# Designing a minibinder against thymidylate kinase

This site on thymidylate kinase from Actinomycetes poses two chemical problems at once. It offers a β-strand whose backbone needs hydrogen-bond partners, and on either side, helices that mix greasy side chains with charged ones. A binder has to line up with the first while complementing the second.

Target sequence: MTTHAPAGLFISFEGVDGAGKTTQVERLRDYFAGMGRNVVVTREPGGTELGVQLRTMLLHGGDIAPRTEALLFAADRAQHVAEIIVPALERGDIVITDRYLDSSLAYQAGEGN

Starting binder, 78 residues: ESIAEELSEAGIPMIIIVIEREDEDEGSYSAEITAFFDAEGEGVYPIDPNDEEEYEDLVFLTVKKAYARLERLYRLRQ

Computed backbone of the complex, before any changes:
Amino acid sequence: MTTHAPAGLFISFEGVDGAGKTTQVERLRDYFAGMGRNVVVTREPGGTELGVQLRTMLLHGGDIAPRTEALLFAADRAQHVAEIIVPALERGDIVITDRYLDSSLAYQAGEGN
Amino acid sequence: ESIAEELSEAGIPMIIIVIEREDEDEGSYSAEITAFFDAEGEGVYPIDPNDEEEYEDLVFLTVKKAYARLERLYRLRQ
């Protein structure tokens, strides 16, 4: 009964959909799975139970101030990191996440994510 | 806290690929890869997602380089 997995690797595709993003995620997943690594594919917003509710608020549309929108994305990220991402990486898993982020929203947030 | 700071403090390598739409009329995109292999980071690598062959190869090669570094670090821990 021997456990000697390498440290985890975090891979994040961020921004808008396009340019073969799904194909790249599948290619990477197959690569690491073929090496015997456990691969966690997840998304933001909406990667956790709380995140699903946050995603609905973000995608509902309407009268959400830009700063409020940025804080909702940050809240989703914080829960996602604590509940999914970090535990998987601590297990030595490969984590691939698909994070939606419009570049105009990123500028309004004023911080790198 | 940003995820980059949290993971860097833990010594976990990261690859962040940002894809943005540059021109709706031309349907073009821009992308860049940021890789952090250790506390110092590696930097930013612009890529052209409109050149499908270059984009696919560069993303994959960058990930393979990050994984090779991760394996090396694992072996050093023994």

The starting binder pairs its first strand with the target's strand from Phe10 to Glu14. Its first helix lies against target Phe10, Val81 and Leu89, and its second against target Leu28, Tyr31 and Phe32.

All structures here are computed, and each reported effect rests on a predicted assessment of the interface, not on a measurement. Each mutant is made from, and compared with, the best design so far, called the template. Changes are always in the binder.

## 1. Leu7 and Arg77

The first mutant combines Leu7→Lys with Arg77→Trp. Leu7 rests on target Phe10 and Leu89, while binder Arg77 has no lasting contact.

With these changes, the binder is expected to bind less tightly, and the template stays. No reliable pose emerges. Putting a charge against two hydrophobic residues is a plausible cause, though the tryptophan may contribute.

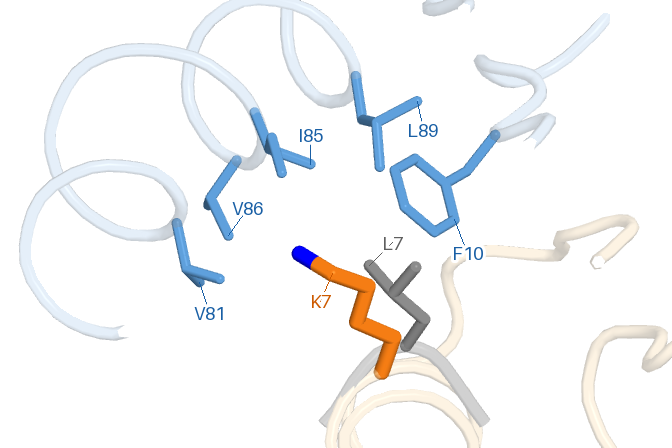
Leu7→Lys near target Phe10 and Leu89, with the old side chain gray, the new one orange and target residues blue. Dashes in these pictures mark polar contacts in a single prediction; the text goes by what most predictions agree on, which may be fewer bonds.

## 2. Ile3, Ile16, Val18 and Lys64

The changes are Ile3→Gln, Ile16→Ser, Val18→His and Lys64→Trp. Ile3 sits against target Phe10, Arg77, Val81 and Ile85. Ile16 contacts target Glu14, Val18 grazes it, and Lys64 lies on target Tyr31.

Carrying all four, the binder forms a weaker predicted interaction than the template, and its placement is uncertain. Three hydrophobic side chains become polar together, which may cost packing or destabilize the strand.

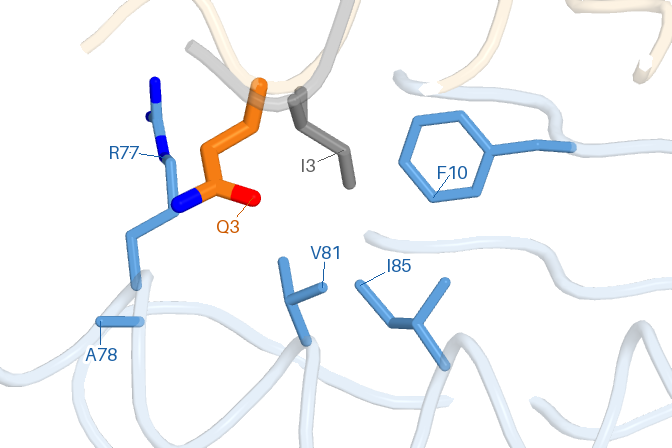
Ile3→Gln beside target Phe10, Arg77, Val81 and Ile85.

## 3. Glu20 and Tyr55

Glu20→Thr alters a strand residue that brushes target Val16 and Ser103. Tyr55→Arg replaces a second-helix ring lying on target Gln24.

For this binder, the pair is predicted to hinder binding and is dropped. Without a trustworthy pose, the loss of the ring's packing is only a possible explanation.

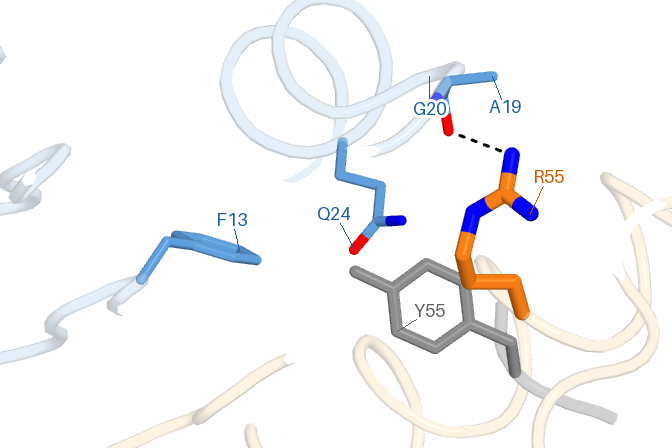
Tyr55→Arg near target Phe13, Ala19 and Gln24.

## 4. Ile15 and Glu20

Here Ile15→Glu accompanies Glu20→Gln. The backbone of Ile15 hydrogen-bonds to target Phe10 and Ser12, while Glu20 makes only its glancing contacts.

As a result of these changes, predicted affinity decreases sharply, and no dependable pose is found. Glutamate favors strands less than isoleucine and is costly to bury, so it may disrupt the pairing. The starting design remains the template.

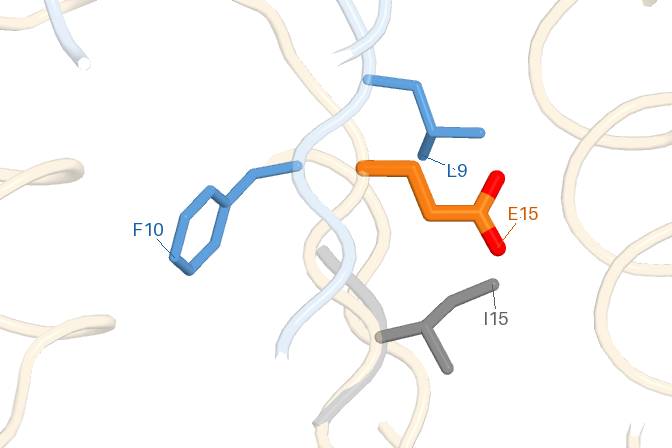
Ile15→Glu near target Leu9 and Phe10, with the mutant laid onto the template's pose.

## 5. Glu1, Ile3, Ala10 and Ile19

This mutant carries Glu1→Gln, Ile3→Leu, Ala10→Arg and Ile19→Val. Glu1 and Ala10 have no steady contacts, and Ile3 occupies the patch around target Phe10. Ile19 makes backbone hydrogen bonds to target Glu14 and Val16 and touches target Lys21.

Introducing them is expected to raise binding to the target, and all four enter the new template. Leu3 keeps target Phe10, Arg77 and Val81, Val19 retains only the bond to Glu14, and Gln1 stays free. Arg10 just reaches target Val86 and Glu90. Attraction to that glutamate could explain the gain, but no change is tested alone.

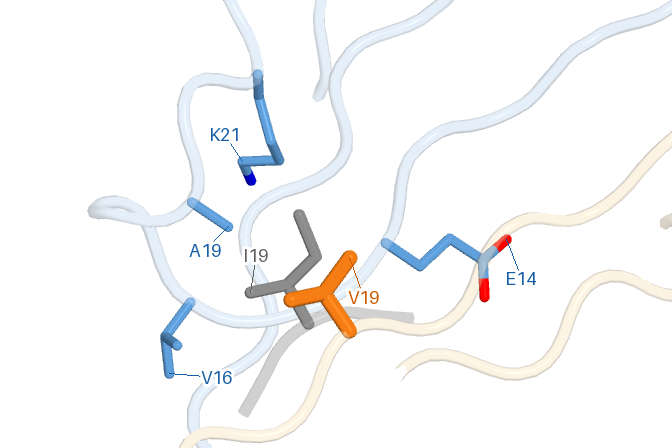
Ile19→Val beside target Glu14, Val16, Ala19 and Lys21.

## 6. Arg21 and Val63

Arg21→Asp reverses a charge that skims target Val16 and Asp17. Val63→Thr puts a hydroxyl on a second-helix residue touching target Leu28.

The model says the pair greatly weakens the interface, so it is discarded. The binder shifts, and neither new residue holds a contact. Aspartate may be repelled by target Asp17, and threonine probably suits the leucine less well than valine does.

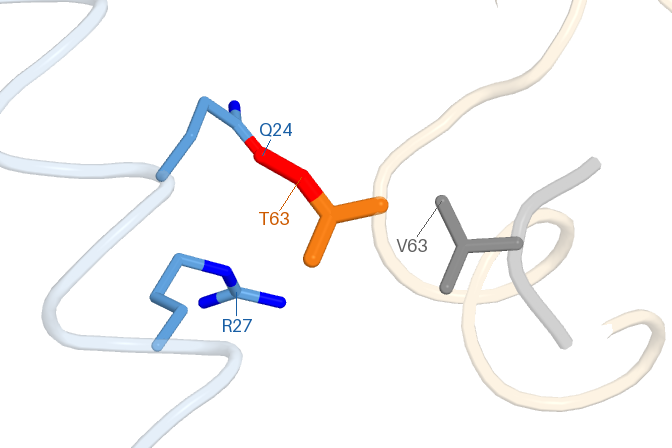
Val63→Thr near target Gln24 and Arg27, with the old binder laid onto the new pose.

## 7. Met14, Tyr29, Phe60 and Tyr67

The changes are Met14→Tyr, Tyr29→Ser, Phe60→Leu and Tyr67→Ile. On the target, Met14 touches Phe10, Tyr29 covers Gly18 and Ala19, and Phe60 spans Arg27, Leu28 and Tyr31. Tyr67 lies against target Phe32 and Met35 and hydrogen-bonds to target Arg37.

With this set, the binder is expected to bind less tightly than the template. Tyr14 keeps its neighbor, but Ser29 loses contact and Leu60 retains only target Tyr31. Ile67 meets target Leu9 and Phe32, with no hydroxyl to offer Arg37. The smaller side chains probably leave too much surface uncovered.

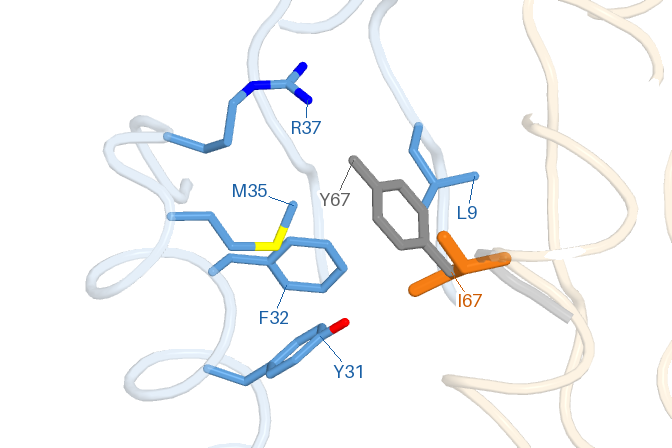
Tyr67→Ile among target Leu9, Tyr31, Phe32, Met35 and Arg37.

## 8. Val59 and Gln78

Val59→Asn changes a helix residue in light contact with target Phe13 and Gln24. Gln78→Asn shortens the last residue, which has no stable partner.

Carrying both, the binder forms a much weaker predicted interaction than the template. The pose moves, Asn59 settles on target Gln24, and binder Tyr74 leaves target Pro6. Asparagine is a poor helix former and an unlikely match for target Phe13, which may account for the loss.

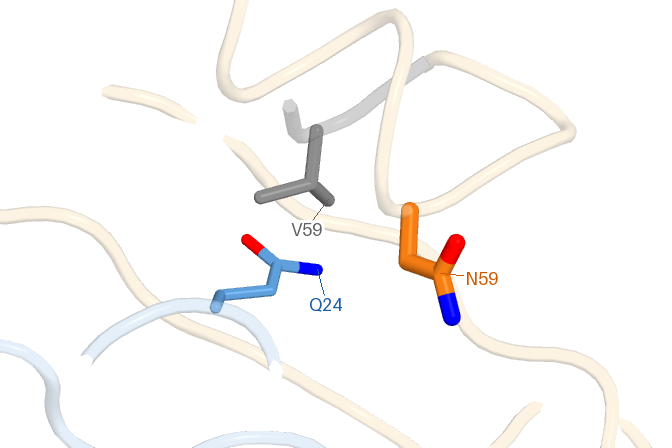
Val59→Asn beside target Gln24, with the old binder laid onto the new pose.

## 9. Asp57 and Phe60

Asp57→Glu lengthens a residue with no steady contact. Phe60→Thr removes the ring spanning target Arg27, Leu28 and Tyr31.

For this binder, the pair is predicted to be roughly binding-neutral, and the template is kept. Neither new residue engages the target. Phe60 therefore seems dispensable in this template despite its contacts, unless Glu57 compensates in some unseen way.

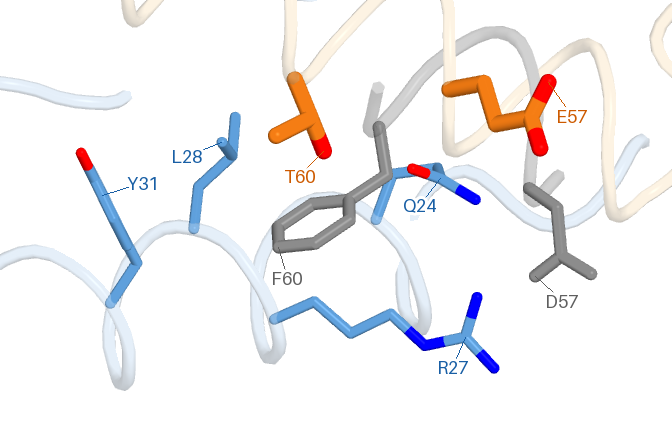
Phe60→Thr and Asp57→Glu near target Gln24, Arg27, Leu28 and Tyr31.

## 10. Leu7, Tyr29, Tyr55 and Gln78

This mutant has Leu7→Glu, Tyr29→Phe, Tyr55→Lys and Gln78→Val. Leu7 contacts target Phe10 and Leu89, Tyr29 covers target Gly18 and Ala19, Tyr55 grazes target Ala19 and Gln24, and Gln78 is free.

As a result, predicted affinity falls steeply, leaving no credible pose and the template unchanged. Charges of both signs at position 7 now appear in poorer mutants, consistent with a need for a hydrophobic residue. Position 55 is also suspect, given mutant 3.

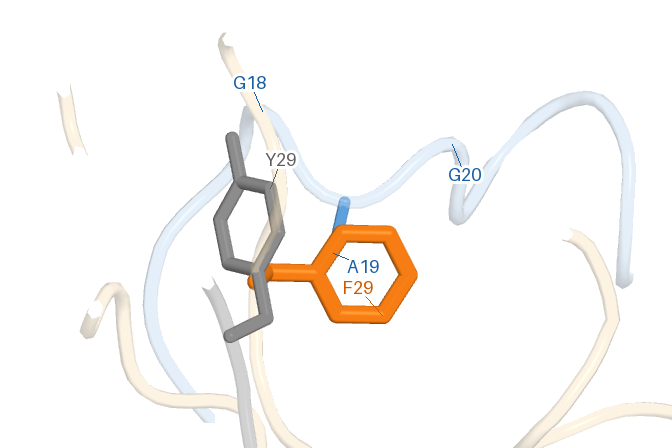
Tyr29→Phe near target Gly18, Ala19 and Gly20, with the mutant laid onto the template's pose.

## 11. Arg10 and Asp57

Arg10→His replaces the side chain reaching toward target Val86 and Glu90. It comes with Asp57→Glu, at a position without steady contact.

Introducing the two is expected to lower binding substantially, and neither is kept. Both new residues lack lasting contacts. Since Glu57 was tolerated in mutant 9, the likelier cause is histidine, which is shorter than arginine and mostly uncharged.

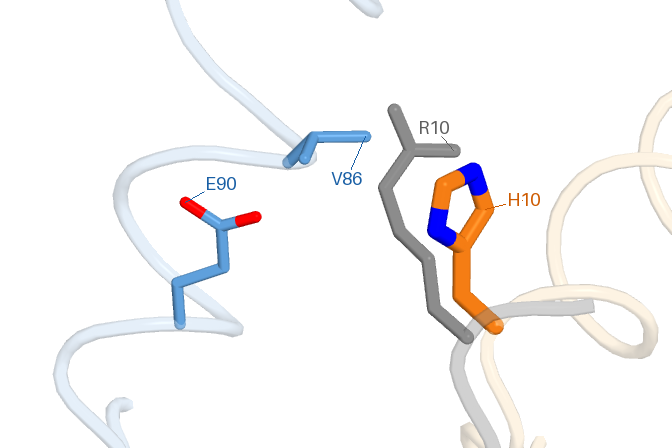
Arg10→His near target Val86 and Glu90.

## 12. Ile15, Tyr29, Glu56 and Lys64

The changes are Ile15→Met, Tyr29→Ser, Glu56→Asn and Lys64→Tyr. Ile15 pairs with the target strand and touches its Ile11, and Tyr29 covers target Gly18 and Ala19. Glu56 brushes target Gln24 and Arg27, and Lys64 lies on target Tyr31.

The model says this set weakens the interface severely, so the template stands. Met15 keeps the backbone bonds but loses target Ile11, and Ser29 again touches nothing. Tyr64 stays on target Tyr31, while Asn56 gains hydrogen bonds to target Gln24 and Arg27. Those bonds apparently cannot repay the lost packing.

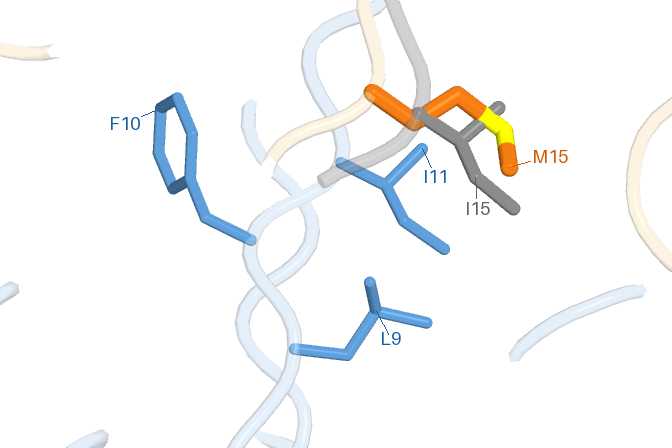
Ile15→Met beside target Leu9, Phe10 and Ile11.

## 13. Ile17 and Lys64

Ile17→Lys alters a strand residue that touches target Phe13 and makes backbone bonds to target Ser12 and Glu14. Lys64→Leu replaces the side chain on target Tyr31.

With this pair, the binder is expected to bind far more tightly, and it becomes the template. The pose shifts and the strand pairing slips by one residue: binder positions 14, 16, 18 and 20 now make the backbone bonds. Lys17 lies against target Glu14, and Leu64 against target Tyr31.

Such a slip reverses which strand side chains face each way. Lysine may favor it by leaving the phenylalanine for an acidic neighbor, while leucine offers the tyrosine a nonpolar partner. Their contributions cannot be separated.

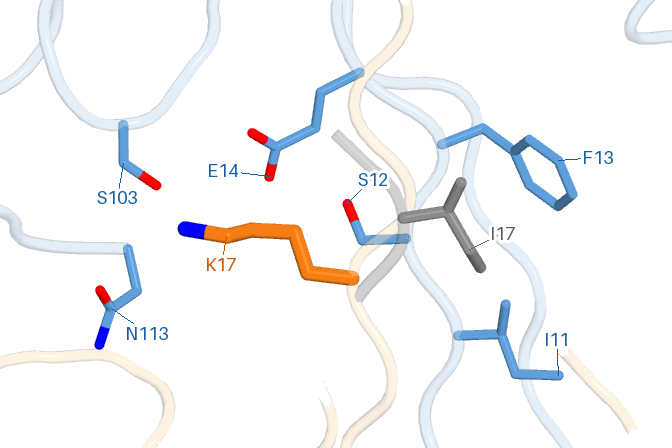
Ile17→Lys near target Ile11, Ser12, Phe13 and Glu14.

## 14. Ile12 and Glu56

Ile12→Phe enlarges a loop residue on target Leu89. Glu56→Ala trims one that skims target Ala19, Gln24 and Arg27.

Carrying these, the binder forms a predicted interaction that about matches the template's, and they are not adopted. Phe12 spreads across target Val86, Leu89 and Glu90, and Ala56 meets target Ala19 and Gln24. However, the template's salt bridge from Arg10 to target Glu90 disappears, so gains and losses may cancel.

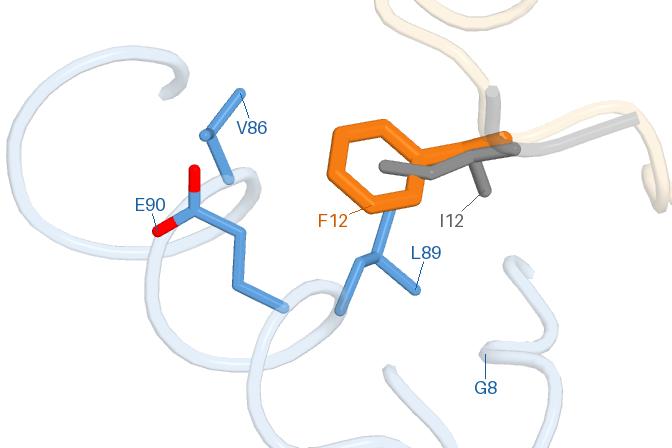
Ile12→Phe beside target Val86, Leu89 and Glu90.

## 15. Leu64 and Tyr74

Leu64→Glu places a charge at the contact with target Tyr31. Tyr74→Phe removes the hydroxyl from a ring touching target Ala7.

For this binder, the pair is predicted to hinder binding greatly and is set aside. No convincing pose remains. Glutamate is the more drastic change and may be a poor partner for the aromatic ring, though the missing hydroxyl could also matter.

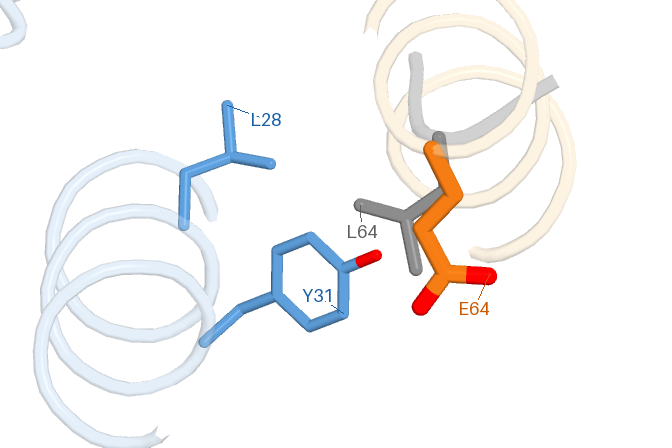
Leu64→Glu near target Leu28 and Tyr31.

## 16. Met14, Glu20, Val63 and Leu70

This mutant combines Met14→Leu, Glu20→Gly, Val63→Ile and Leu70→Phe. Met14 touches target Ala7 and pairs with target Phe10. Glu20 touches target Ala19 and pairs with target Glu14 and Val16. Val63 contacts target Leu28, and Leu70 grazes target Leu9.

As a result of the four, predicted affinity drops markedly, and the template stays. The backbone bonds survive, Leu14 meets target Leu9, Ile63 adds target Ile11 and Phe13, and Phe70 reaches target Ala7. Yet Gly20 loses target Ala19, and the Arg10 salt bridge breaks. A more flexible strand or crowding by the larger residues may outweigh the added contacts.

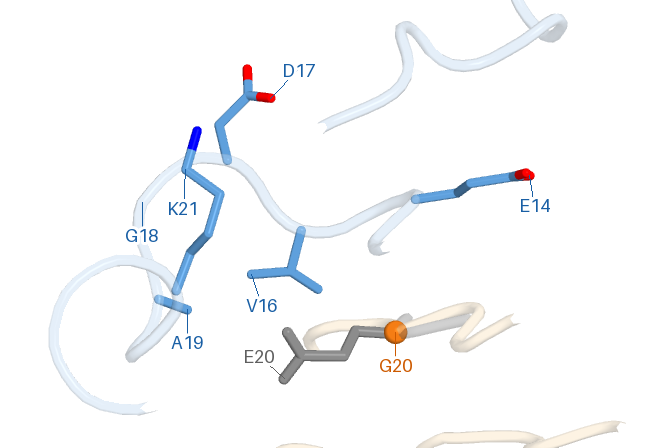
Glu20→Gly near target Glu14, Val16, Ala19 and Lys21.

## 17. Leu7 and Phe60

Leu7→Met changes the residue on target Phe10 and Leu89. Phe60→Trp enlarges the ring on target Arg27, Leu28 and Tyr31.

Introducing both is expected to lower binding considerably, and the complex has no well-defined pose. Both residues stay hydrophobic, so shape is the likelier problem: tryptophan may be too bulky, or methionine too flexible.

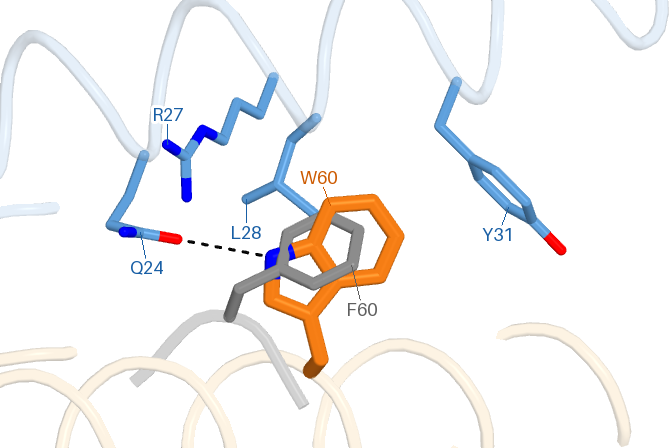
Phe60→Trp near target Gln24, Arg27, Leu28 and Tyr31.

## What this target wants

The best design is mutant 13, which has a confidently modelled interface and is predicted to bind far better than the start. It carries Glu1→Gln, Ile3→Leu, Ala10→Arg, Ile17→Lys, Ile19→Val and Lys64→Leu.

Final sequence: QSLAEELSERGIPMIIKVVEREDEDEGSYSAEITAFFDAEGEGVYPIDPNDEEEYEDLVFLTVLKAYARLERLYRLRQ

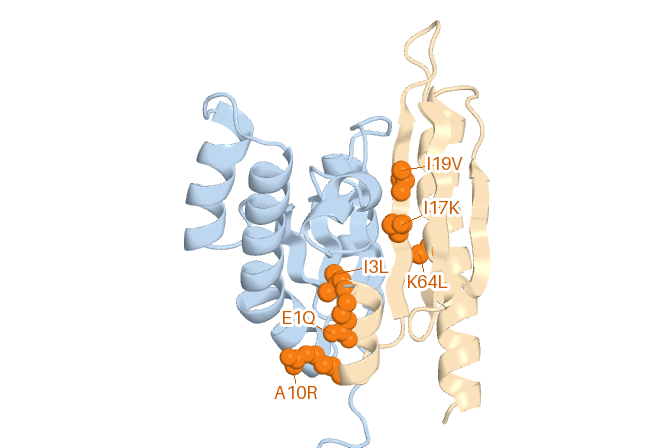
The whole final complex, with the target pale blue, the binder pale orange and side chains that differ from the start as orange spheres.

The predictions favor a binder strand that pairs through positions 14, 16, 18 and 20 with the target backbone from Phe10 to Val16. Along it, hydrophobic Ile15, Ile16 and Val18 meet target Phe10, Leu9 and Phe13 respectively, and Lys17 sits by target Glu14.

On one flank, they favor leucines at 3 and 7 against target Phe10, a hydrophobic residue at 12 on target Leu89, and arginine at 10 for target Glu90. On the other, they favor compact nonpolar Val59, Val63 and Leu64 along the target helix from Gln24 to Tyr31. Tyr67 supplies a ring for target Phe32 and a hydrogen bond for target Arg37, Asp57 forms a salt bridge with target Arg27, and Tyr29 covers target Gly18.

The predictions argue against charge at 7 or 15, glutamate at 64, polar residues at 59 or 63, and shrinking Arg10 or Tyr29. Extra bulk or extra contacts do not reliably help. Because every mutant combines changes, each of these preferences remains an inference.